Biochemist: The target is a bacterial virulence factor domain-containing protein, or possibly one domain of it: MTSRQGRSRNRRSRSELVVIYWRDIPAQVTARFGEEKMAVTLHRRFQAAIDRAAMVAGKKTYDEYISEWRRTSRPCQGNVEEEARRAAARLEQEYPSDRVRAIASNGGFEESASEEGTS

The starting binder is an antibody Fv: VH: QVQLVQSGAEVKKPGASVKVSCKASGYEIEKYYLNWVRQATGQGLEWMGGMQQFLEDDGYAQKFQGRVTMTTNTAISTAYMELSSLRSEDTAVYYCVRFPGFKPKMKFEHGDDPWGQGTLVTVSS VL: QSVLTQPPSASGTPGQRVTISCSGSSSDSEEFYVSWYQQLPGTAPKLLIYSNDNRPSGVPDRFSGSKSGTSASLAIGGLQSEDEADYYCAAGKATEPPKYVFGGGTRLTVL

Predicted structure:
Amino acid sequence: MTSRQGRSRNRRSRSELVVIYWRDIPAQVTARFGEEKMAVTLHRRFQAAIDRAAMVAGKKTYDEYISEWRRTSRPCQGNVEEEARRAAARLEQEYPSDRVRAIASNGGFEESASEEGTS
Amino acid sequence: QVQLVQSGAEVKKPGASVKVSCKASGYEIEKYYLNWVRQATGQGLEWMGGMQQFLEDDGYAQKFQGRVTMTTNTAISTAYMELSSLRSEDTAVYYCVRFPGFKPKMKFEHGDDPWGQGTLVTVSS
Amino acid sequence: QSVLTQPPSASGTPGQRVTISCSGSSSDSEEFYVSWYQQLPGTAPKLLIYSNDNRPSGVPDRFSGSKSGTSASLAIGGLQSEDEADYYCAAGKATEPPKYVFGGGTRLTVL
């Protein structure tokens, strides 16, 4: 019987930082270490932008809306509260209101500038 | 089409635990709220709790806090509800039900909100 | 703790219109939405109304819902014998985490 999934068993040596997006608009940050977690919801302008983006994109059904949610993750330090709050603060700084509004008006997608770091 | 299929009936003694399964098909189980509701014979519906794995949201009714655990195995599209320290008043039919309770305030068209077929749990000495 | 109050019973004759009330005292009314469920004898409940006044696909238009403040109503027009069932209101929030409560249920008898 093969391993159910490739998830690492070495959970004590790393934490995980998760950012939840609707298309390109961030909404929530969660840091976790084992059973310990801290979730931080971003400023209400982000959810307002997601609502507008969904309208601009013509989402009519809940299934169509839900399909656009995505998560990203990276390893981080072990202090979940500190990591979550710091990441949230960084996202608040990186996404001022005018940037968030522009993304929303484009249906939730950032412009082509997001390709400058192409790998 | 969305479908929820639950595990079979169980008979338990007071003080034991029960774990009811709910296998989902036709949708991504981790992106929707899956709720557990029970109904004692001749009684009304009682919400026990719900969870949505994607946003790591969960909530338990205060009455069940500390006795109930809800989990999901995404690889097999199956949710579980475990109720511990069973008492005779826990005798009921237990349902799983999908319910979208997501952040947006927009109205969306909503087609299915299926319930599982129910699992009778009998607690008797 | 939230409580939803429904009359324990209601009745009507075929062709009549019946209204079932649901009164709440939720402490979190800002994002409060009402659903209605029909439970036929021996079956799992079925969704009739979501988000206060919307019908899912397949529910006849003789079923309608409304909400004003902390009060909600289910109306059943053109009453039919197969409408004899238990009806539950439920309140849920669109916010996280989920928090739901059911009314006590109303037994509808079709005379």
């Amino acid at each position: 019987m093969t391993s159910r999934q490739g998830r690492s068993r070495n959970r004590r040596s790393r934490s995980e930082l998760v950012v939840i997006y609707w298309r390109d608009i961030p909404a929530q940050v969660t840091a976790r270490f084992g059973e310990e977690k801290m979730a931080v919801t971003l400023h209400r302008r982000f959810q307002a932008a997601i609502d507008r983006a969904a309208m601009v994109a013509g989402k009519k059904t809940y299934d169509e809306y839900i399909s656009e949610w995505r998560r990203t993750s990276r390893p981080c330090q072990g202090n979940v509260e500190e990591e979550a709050r710091r990441a949230a603060a960084r996202l608040e700084q990186e996404y001022p209101s005018d940037r968030v509004r522009a993304i929303a008006s484009n249906g939730g997608f950032e412009e082509s500038a997001s390709e400058e770091g192409t790998s | 089409q969305v479908q929820l299929v639950q595990s079979g009936a169980e008979v338990k003694k007071p003080g034991a635990s029960v774990k009811v399964s709910c296998k989902a098909s036709g949708y991504e189980i981790e992106k929707y709220y899956l709720n557990w509701v029970r109904q004692a014979t001749g009684q009304g519906l009682e919400w026990m709790g719900g969870m949505q794995q994607f946003l790591e949201d969960d909530g338990y009714a205060q009455k069940f806090q500390g006795r109930v655990t809800m989990t999901t195995n995404t690889a097999i599209s199956t949710a579980y509800m475990e109720l511990s320290s069973l008492r005779s008043e826990d005798t009921a039919v237990y349902y799983c039900v999908r319910f979208p309770g997501f952040k947006p305030k927009m109205k969306f068209e909503h087609g299915d909100d299926p319930w599982g077929q129910g699992t009778l749990v009998t607690v008797s000495s | 703790q939230s409580v939803l109050t429904q009359p324990p019973s209601a009745s009507g004759t075929p062709g009549q219109r019946v209204t079932i009330s649901c009164s709440g005292s939720s402490s979190d009314s800002e994002e409060f939405y009402v659903s209605w469920y029909q439970q036929l004898p021996g079956t799992a409940p079925k969704l009739l109304i979501y988000s206060n006044d919307n019908r899912p696909s397949g529910v006849p238009d003789r079923f309608s819902g409304s909400k004003s403040g902390t009060s909600a109503s289910l109306a059943i027009g053109g009453l039919q014998s197969e409408d004899e069932a238990d009806y539950y209101c439920a309140a849920g929030k669109a916010t996280e985490p989920p928090k739901y409560v059911f009314g006590g249920g109303t037994r509808l008898t079709v005379l």

Where do they meet?

Structural biologist: Every structure and outcome here is computed, not measured. Numbering runs sequentially along each chain, without an antibody scheme. Heavy K31 and Y32 in CDR-H1 lie against the target helix carrying I66. CDR-H2 covers target strands, from I20 and W69 to the basic R32 and K37. CDR-H3 reaches the target's helical D51, A54 and M55, and its stretch from K59 to I66.

Biochemist: In the first round, which way, if any, does heavy G101Y move binding?

Structural biologist: Upward, by prediction, so it is kept. Glycine only grazes target Y62, whereas tyrosine rests against it, plausibly filling empty space with an aromatic surface. Meanwhile, heavy P104 loses target Y65 and heavy F108 loses target K59.

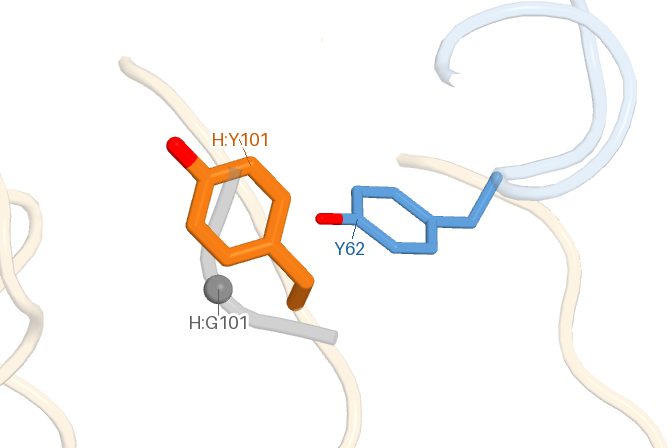
Heavy G101Y beside target Y62, with the old residue gray, the new one orange and the target blue. These views use one predicted model apiece and draw its polar contacts as dashes; the description keeps to bonds found in a majority of the models.

Biochemist: How does heavy F108N fare against the best design so far?

Structural biologist: It is predicted to fare worse, and is dropped. Phenylalanine lies against target T61, Y62 and Y65, while asparagine finds no lasting contact. The backbone hydrogen bond with target K60 also passes from heavy E109 to heavy K107. This patch seems to need a nonpolar side chain.

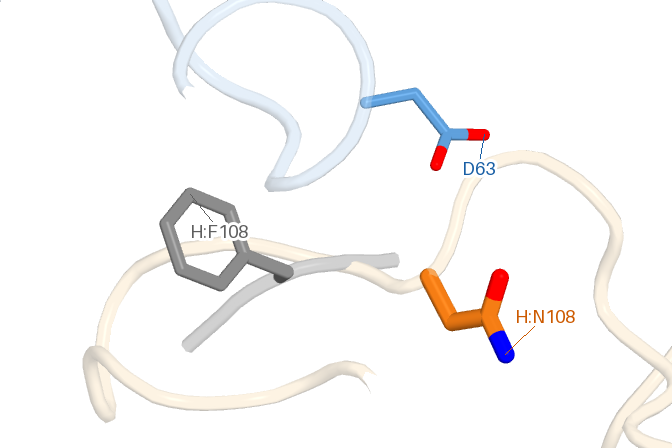
Heavy F108N, shown with target D63.

Biochemist: Would heavy L55F with E56D bind more weakly or more strongly?

Structural biologist: More strongly, the predictions say, and both carry forward. Phenylalanine retains leucine's contact with target I20 and backbone hydrogen bond to Q28, and adds packing against Q28 and W69. The shorter aspartate keeps the salt bridge to target K37 but loses that to R32. The ring's broader coverage may explain the gain, though the mutations are not separated.

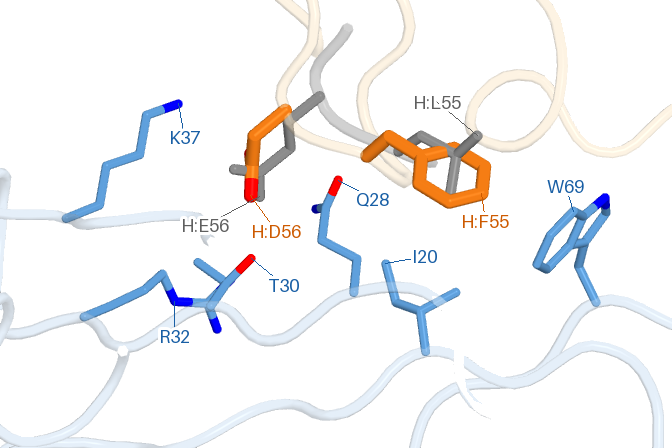
Heavy L55F and E56D among target I20, Q28, R32, K37 and W69.

Biochemist: Does heavy F54I with F108L bind more tightly than the best design so far?

Structural biologist: Yes, more tightly as modelled, so both stay. Isoleucine still meets target I20, W69 and R71, giving up R70 and a backbone hydrogen bond to R71. Leucine covers target T61, Y62 and Y65 and adds K60. Heavy K31 also gains a hydrogen bond to target S67's backbone. Apparently neither position requires a ring.

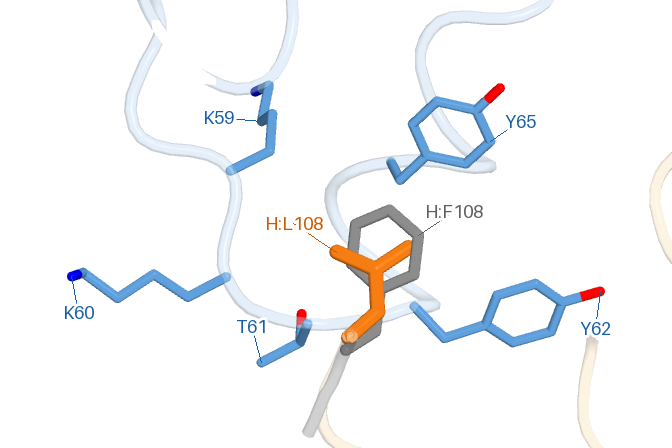
Heavy F108L with target K60, T61, Y62 and Y65.

Biochemist: Can heavy D56E with P104N out-bind that design?

Structural biologist: No, it ties in the predictions, and neither is kept. Aspartate now forms its salt bridge with target R32; glutamate reaches K37 as well. Asparagine hydrogen-bonds to target Y65, where proline has no stable contact. However, heavy K103 loses its salt bridge to target D51, perhaps cancelling those gains.

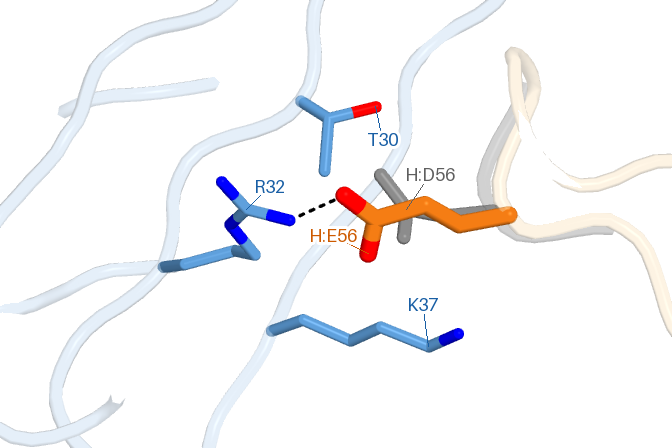
Heavy D56E near target T30, R32 and K37.

Biochemist: Do heavy K31R and Y32H make this a weaker binder?

Structural biologist: Yes, far weaker by prediction, so both are discarded. Arginine preserves lysine's hydrogen bonds to the target backbone at S67 and W69, but leans on S67 instead of I66. Histidine keeps tyrosine's contacts with target D63 and I66 but loses Y62. Reduced packing on this helix is a plausible cause.

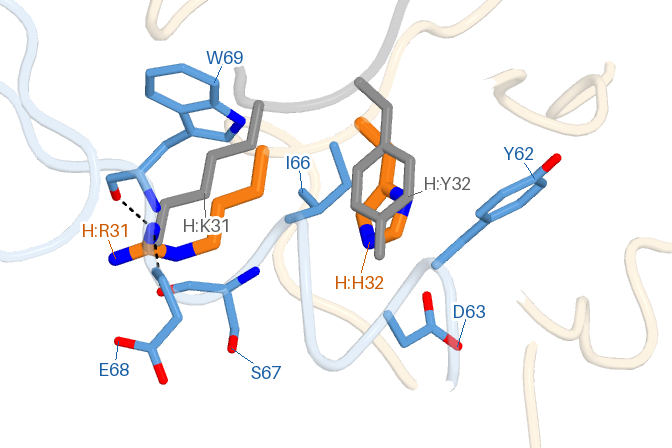
Heavy K31R and Y32H with target Y62, D63, I66, S67 and W69.

Biochemist: In what direction, if any, do heavy F55Y and P104K move binding?

Structural biologist: Sharply downward, as computed, and neither stays. Tyrosine covers the same target residues as phenylalanine, but the backbone hydrogen bond to target Q28 disappears. Lysine, like proline, has no consistent partner. Burying a hydroxyl or loosening the loop could be costly, but the contacts hardly explain so large a drop.

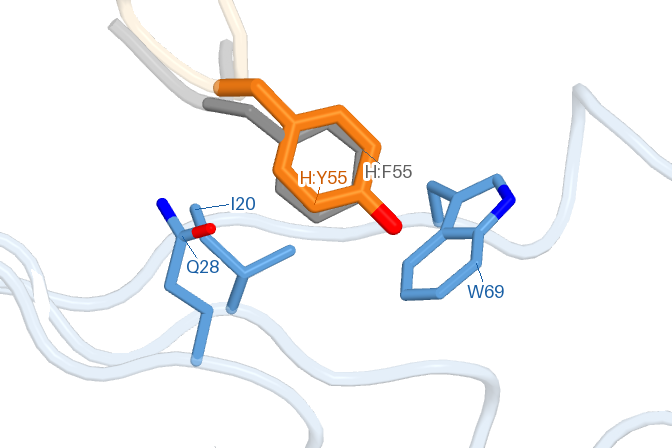
Heavy F55Y beside target I20, Q28 and W69.

Biochemist: Briefly, how does the round with heavy Y32N, R98D and Y101Q fare?

Structural biologist: Far worse in the predictions, and it is set aside. Beforehand, both tyrosines press against target Y62, and arginine just brushes target D63. Afterward, the binder cannot be placed reliably, so its contacts are unknown. Removing the rings while putting an acid near target D63 may undermine the site.

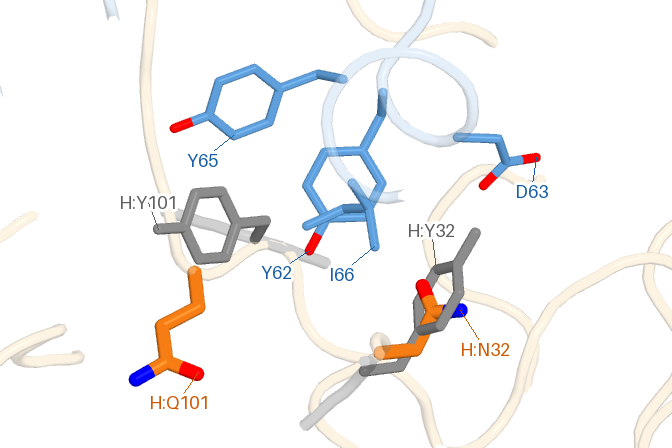
Heavy Y32N and Y101Q with target Y62, D63, Y65 and I66.

Biochemist: Would heavy Y101W with L108H be weaker than the best design so far, or stronger?

Structural biologist: Weaker is the expectation, so neither is adopted. Despite its size, tryptophan only skims target Y62, where tyrosine sits snugly. Histidine retains target Y62 but loses leucine's contacts with K60, T61 and Y65. That fits the earlier hint that polarity suits heavy 108 poorly.

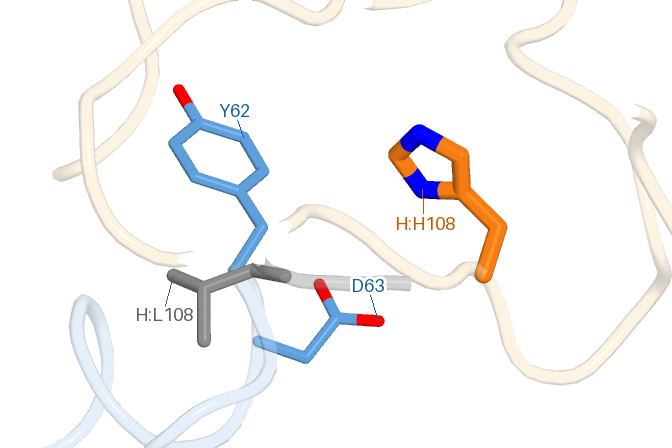
Heavy L108H near target Y62 and D63.

Biochemist: Does the variant with heavy D58E, F102L and L108I bind more tightly?

Structural biologist: Yes, it is modelled as tighter, and becomes the best design so far. The longer glutamate forms a salt bridge with target K37 that aspartate lacks. Heavy 102 has no persistent contact either way, and isoleucine narrows the packing at heavy 108 to target Y62 and Y65. Heavy R98 and the backbone of heavy F99 also engage target Y62. The salt bridge may help, but credit belongs to the combination.

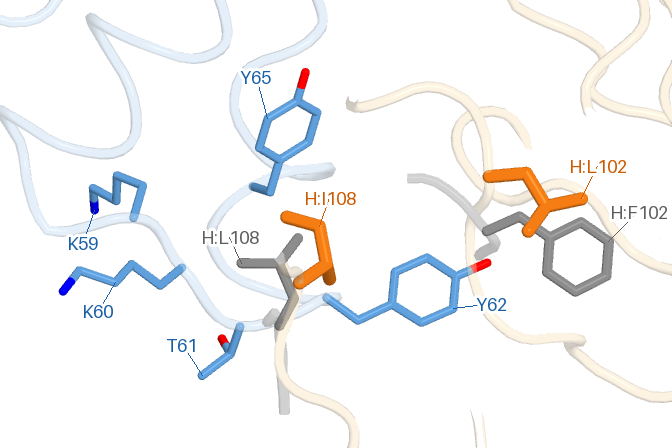
Heavy L108I and F102L with target K60, T61, Y62 and Y65.

Biochemist: Can heavy M106Y, E109K and G111E together out-bind it?

Structural biologist: No, they are predicted to fall short, and are left out. Tyrosine keeps methionine's contacts with target D51, A54 and M55 and hydrogen-bonds to K59's backbone, but loses K60 and Y65. Lysine preserves glutamate's backbone pairing, and heavy 111 stays unengaged. Heavy Y101 loses a hydrogen bond to target W69. Flexible methionine may simply fit this surface better.

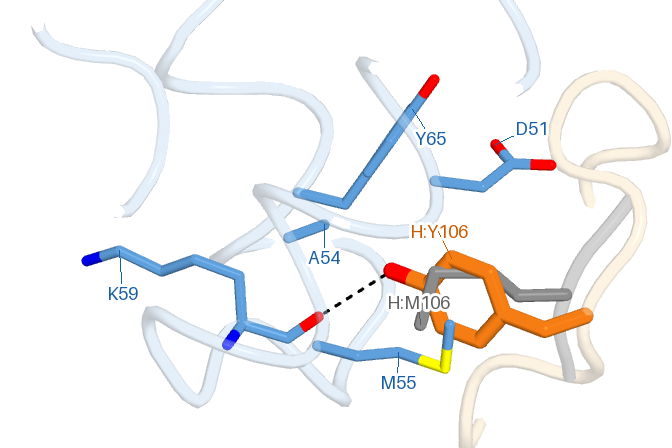
Heavy M106Y among target D51, A54, M55, K59 and Y65.

Biochemist: Does heavy I108L with E109K weaken binding?

Structural biologist: Yes, greatly, as modelled, so neither is retained. The binder shifts on the target. Leucine keeps target Y62 but loses Y65, and heavy 109 disengages, its backbone bonds with target K60 and Y62 passing to heavy K107. Charge reversal might encourage this slip, although the same lysine holds its place in the previous round.

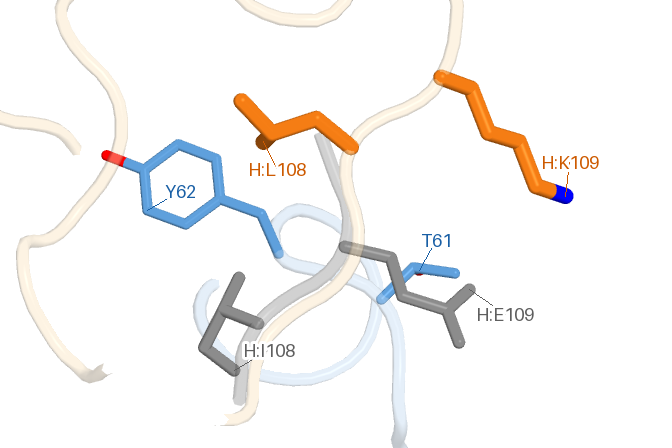
Heavy I108L and E109K beside target T61 and Y62.

Biochemist: Which way, if any, do heavy K31R and I54F move binding?

Structural biologist: Predicted binding stays about level, and the best design so far stands. Arginine hydrogen-bonds to the target backbone at I66 and W69 instead of S67 and W69, with less packing. Phenylalanine matches isoleucine's contacts and adds a backbone bond to target R71, while heavy F55 loses target Q28. These changes may offset one another.

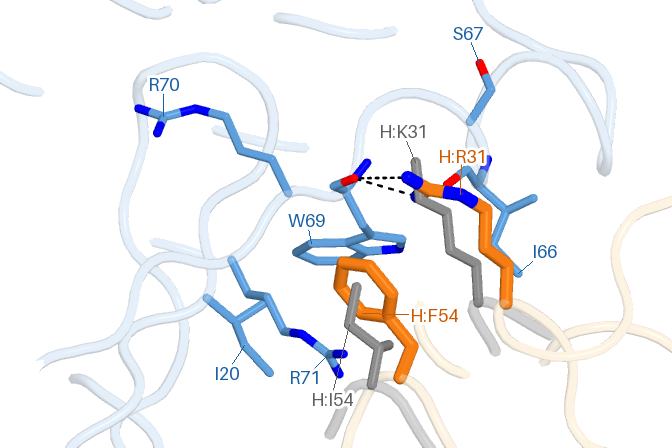
Heavy I54F and K31R with target I66, S67, W69, R70 and R71.

Biochemist: How does heavy K103R with I108L compare?

Structural biologist: It fares far worse by prediction, and is rejected. Arginine exchanges lysine's packing on target W69 for contact with Q47 and a salt bridge to D51. Leucine keeps target Y62 and Y65 and adds T61, while heavy R98 loses target Y62. Since leucine serves in an earlier improvement, I suspect the arginine, but this round cannot isolate it.

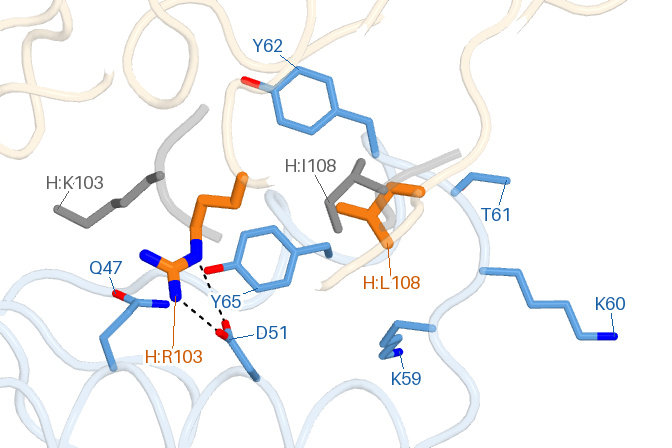
Heavy I108L and K103R with target Q47, D51, T61, Y62 and Y65.

Biochemist: Would heavy F55W with D56A bind more weakly or more strongly?

Structural biologist: Much more weakly, as computed, so neither is kept. Tryptophan still meets target I20 and W69 but loses Q28. Alanine gives up the salt bridge to target R32, reaching it only through a backbone hydrogen bond. Heavy I54 and K103 also leave target W69. Excess bulk and lost charge could both contribute.

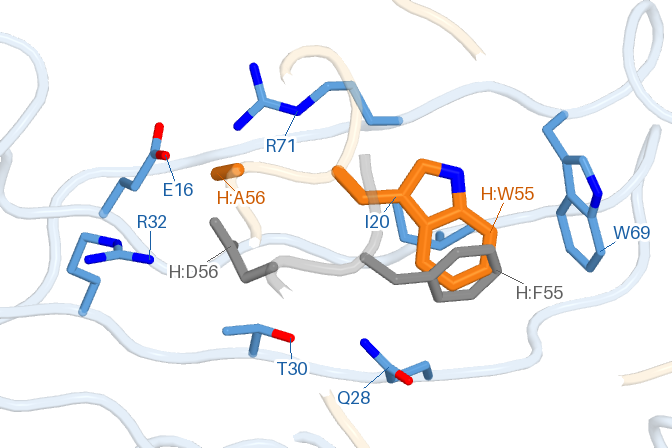
Heavy F55W and D56A among target I20, Q28, R32 and W69.

Biochemist: Which design is best overall?

Structural biologist: The one carrying heavy F54I, L55F, E56D, D58E, G101Y, F102L and F108I, with the light chain unchanged: VH: QVQLVQSGAEVKKPGASVKVSCKASGYEIEKYYLNWVRQATGQGLEWMGGMQQIFDDEGYAQKFQGRVTMTTNTAISTAYMELSSLRSEDTAVYYCVRFPYLKPKMKIEHGDDPWGQGTLVTVSS VL: QSVLTQPPSASGTPGQRVTISCSGSSSDSEEFYVSWYQQLPGTAPKLLIYSNDNRPSGVPDRFSGSKSGTSASLAIGGLQSEDEADYYCAAGKATEPPKYVFGGGTRLTVL

It is predicted to bind far better than the start, with a confidently modelled interface.

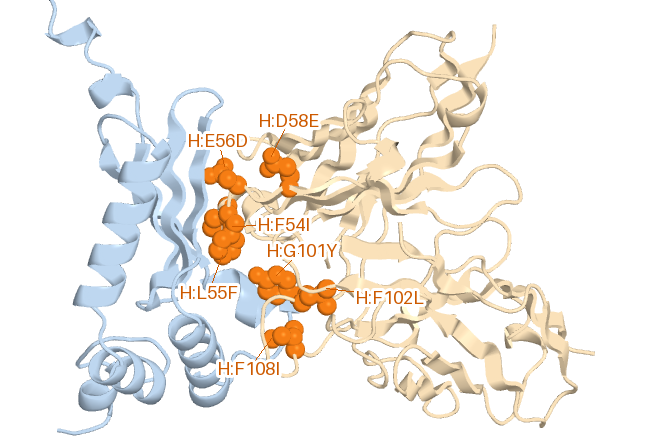
The final complex, with the target pale blue, the binder pale orange and side chains differing from the start as orange spheres.

Biochemist: What does this target want from a binder?

Structural biologist: The predictions favor close packing around target Y62, Y65 and I66: tyrosines at heavy 32 and 101, methionine at heavy 106 and a hydrophobic residue such as isoleucine at heavy 108. Alongside, heavy K31's side chain and heavy E109's backbone hydrogen-bond to the target backbone. On the strands, they favor a nonpolar heavy 54, phenylalanine at heavy 55 and lysine at heavy 103 around target W69, with acids at heavy 56 and 58 facing target R32 and K37.

They disfavor polar residues at heavy 108 and, less certainly because those mutations come in groups, larger rings at heavy 55 or 101, smaller polar residues at heavy 32, arginine at heavy 103 and lysine at heavy 109.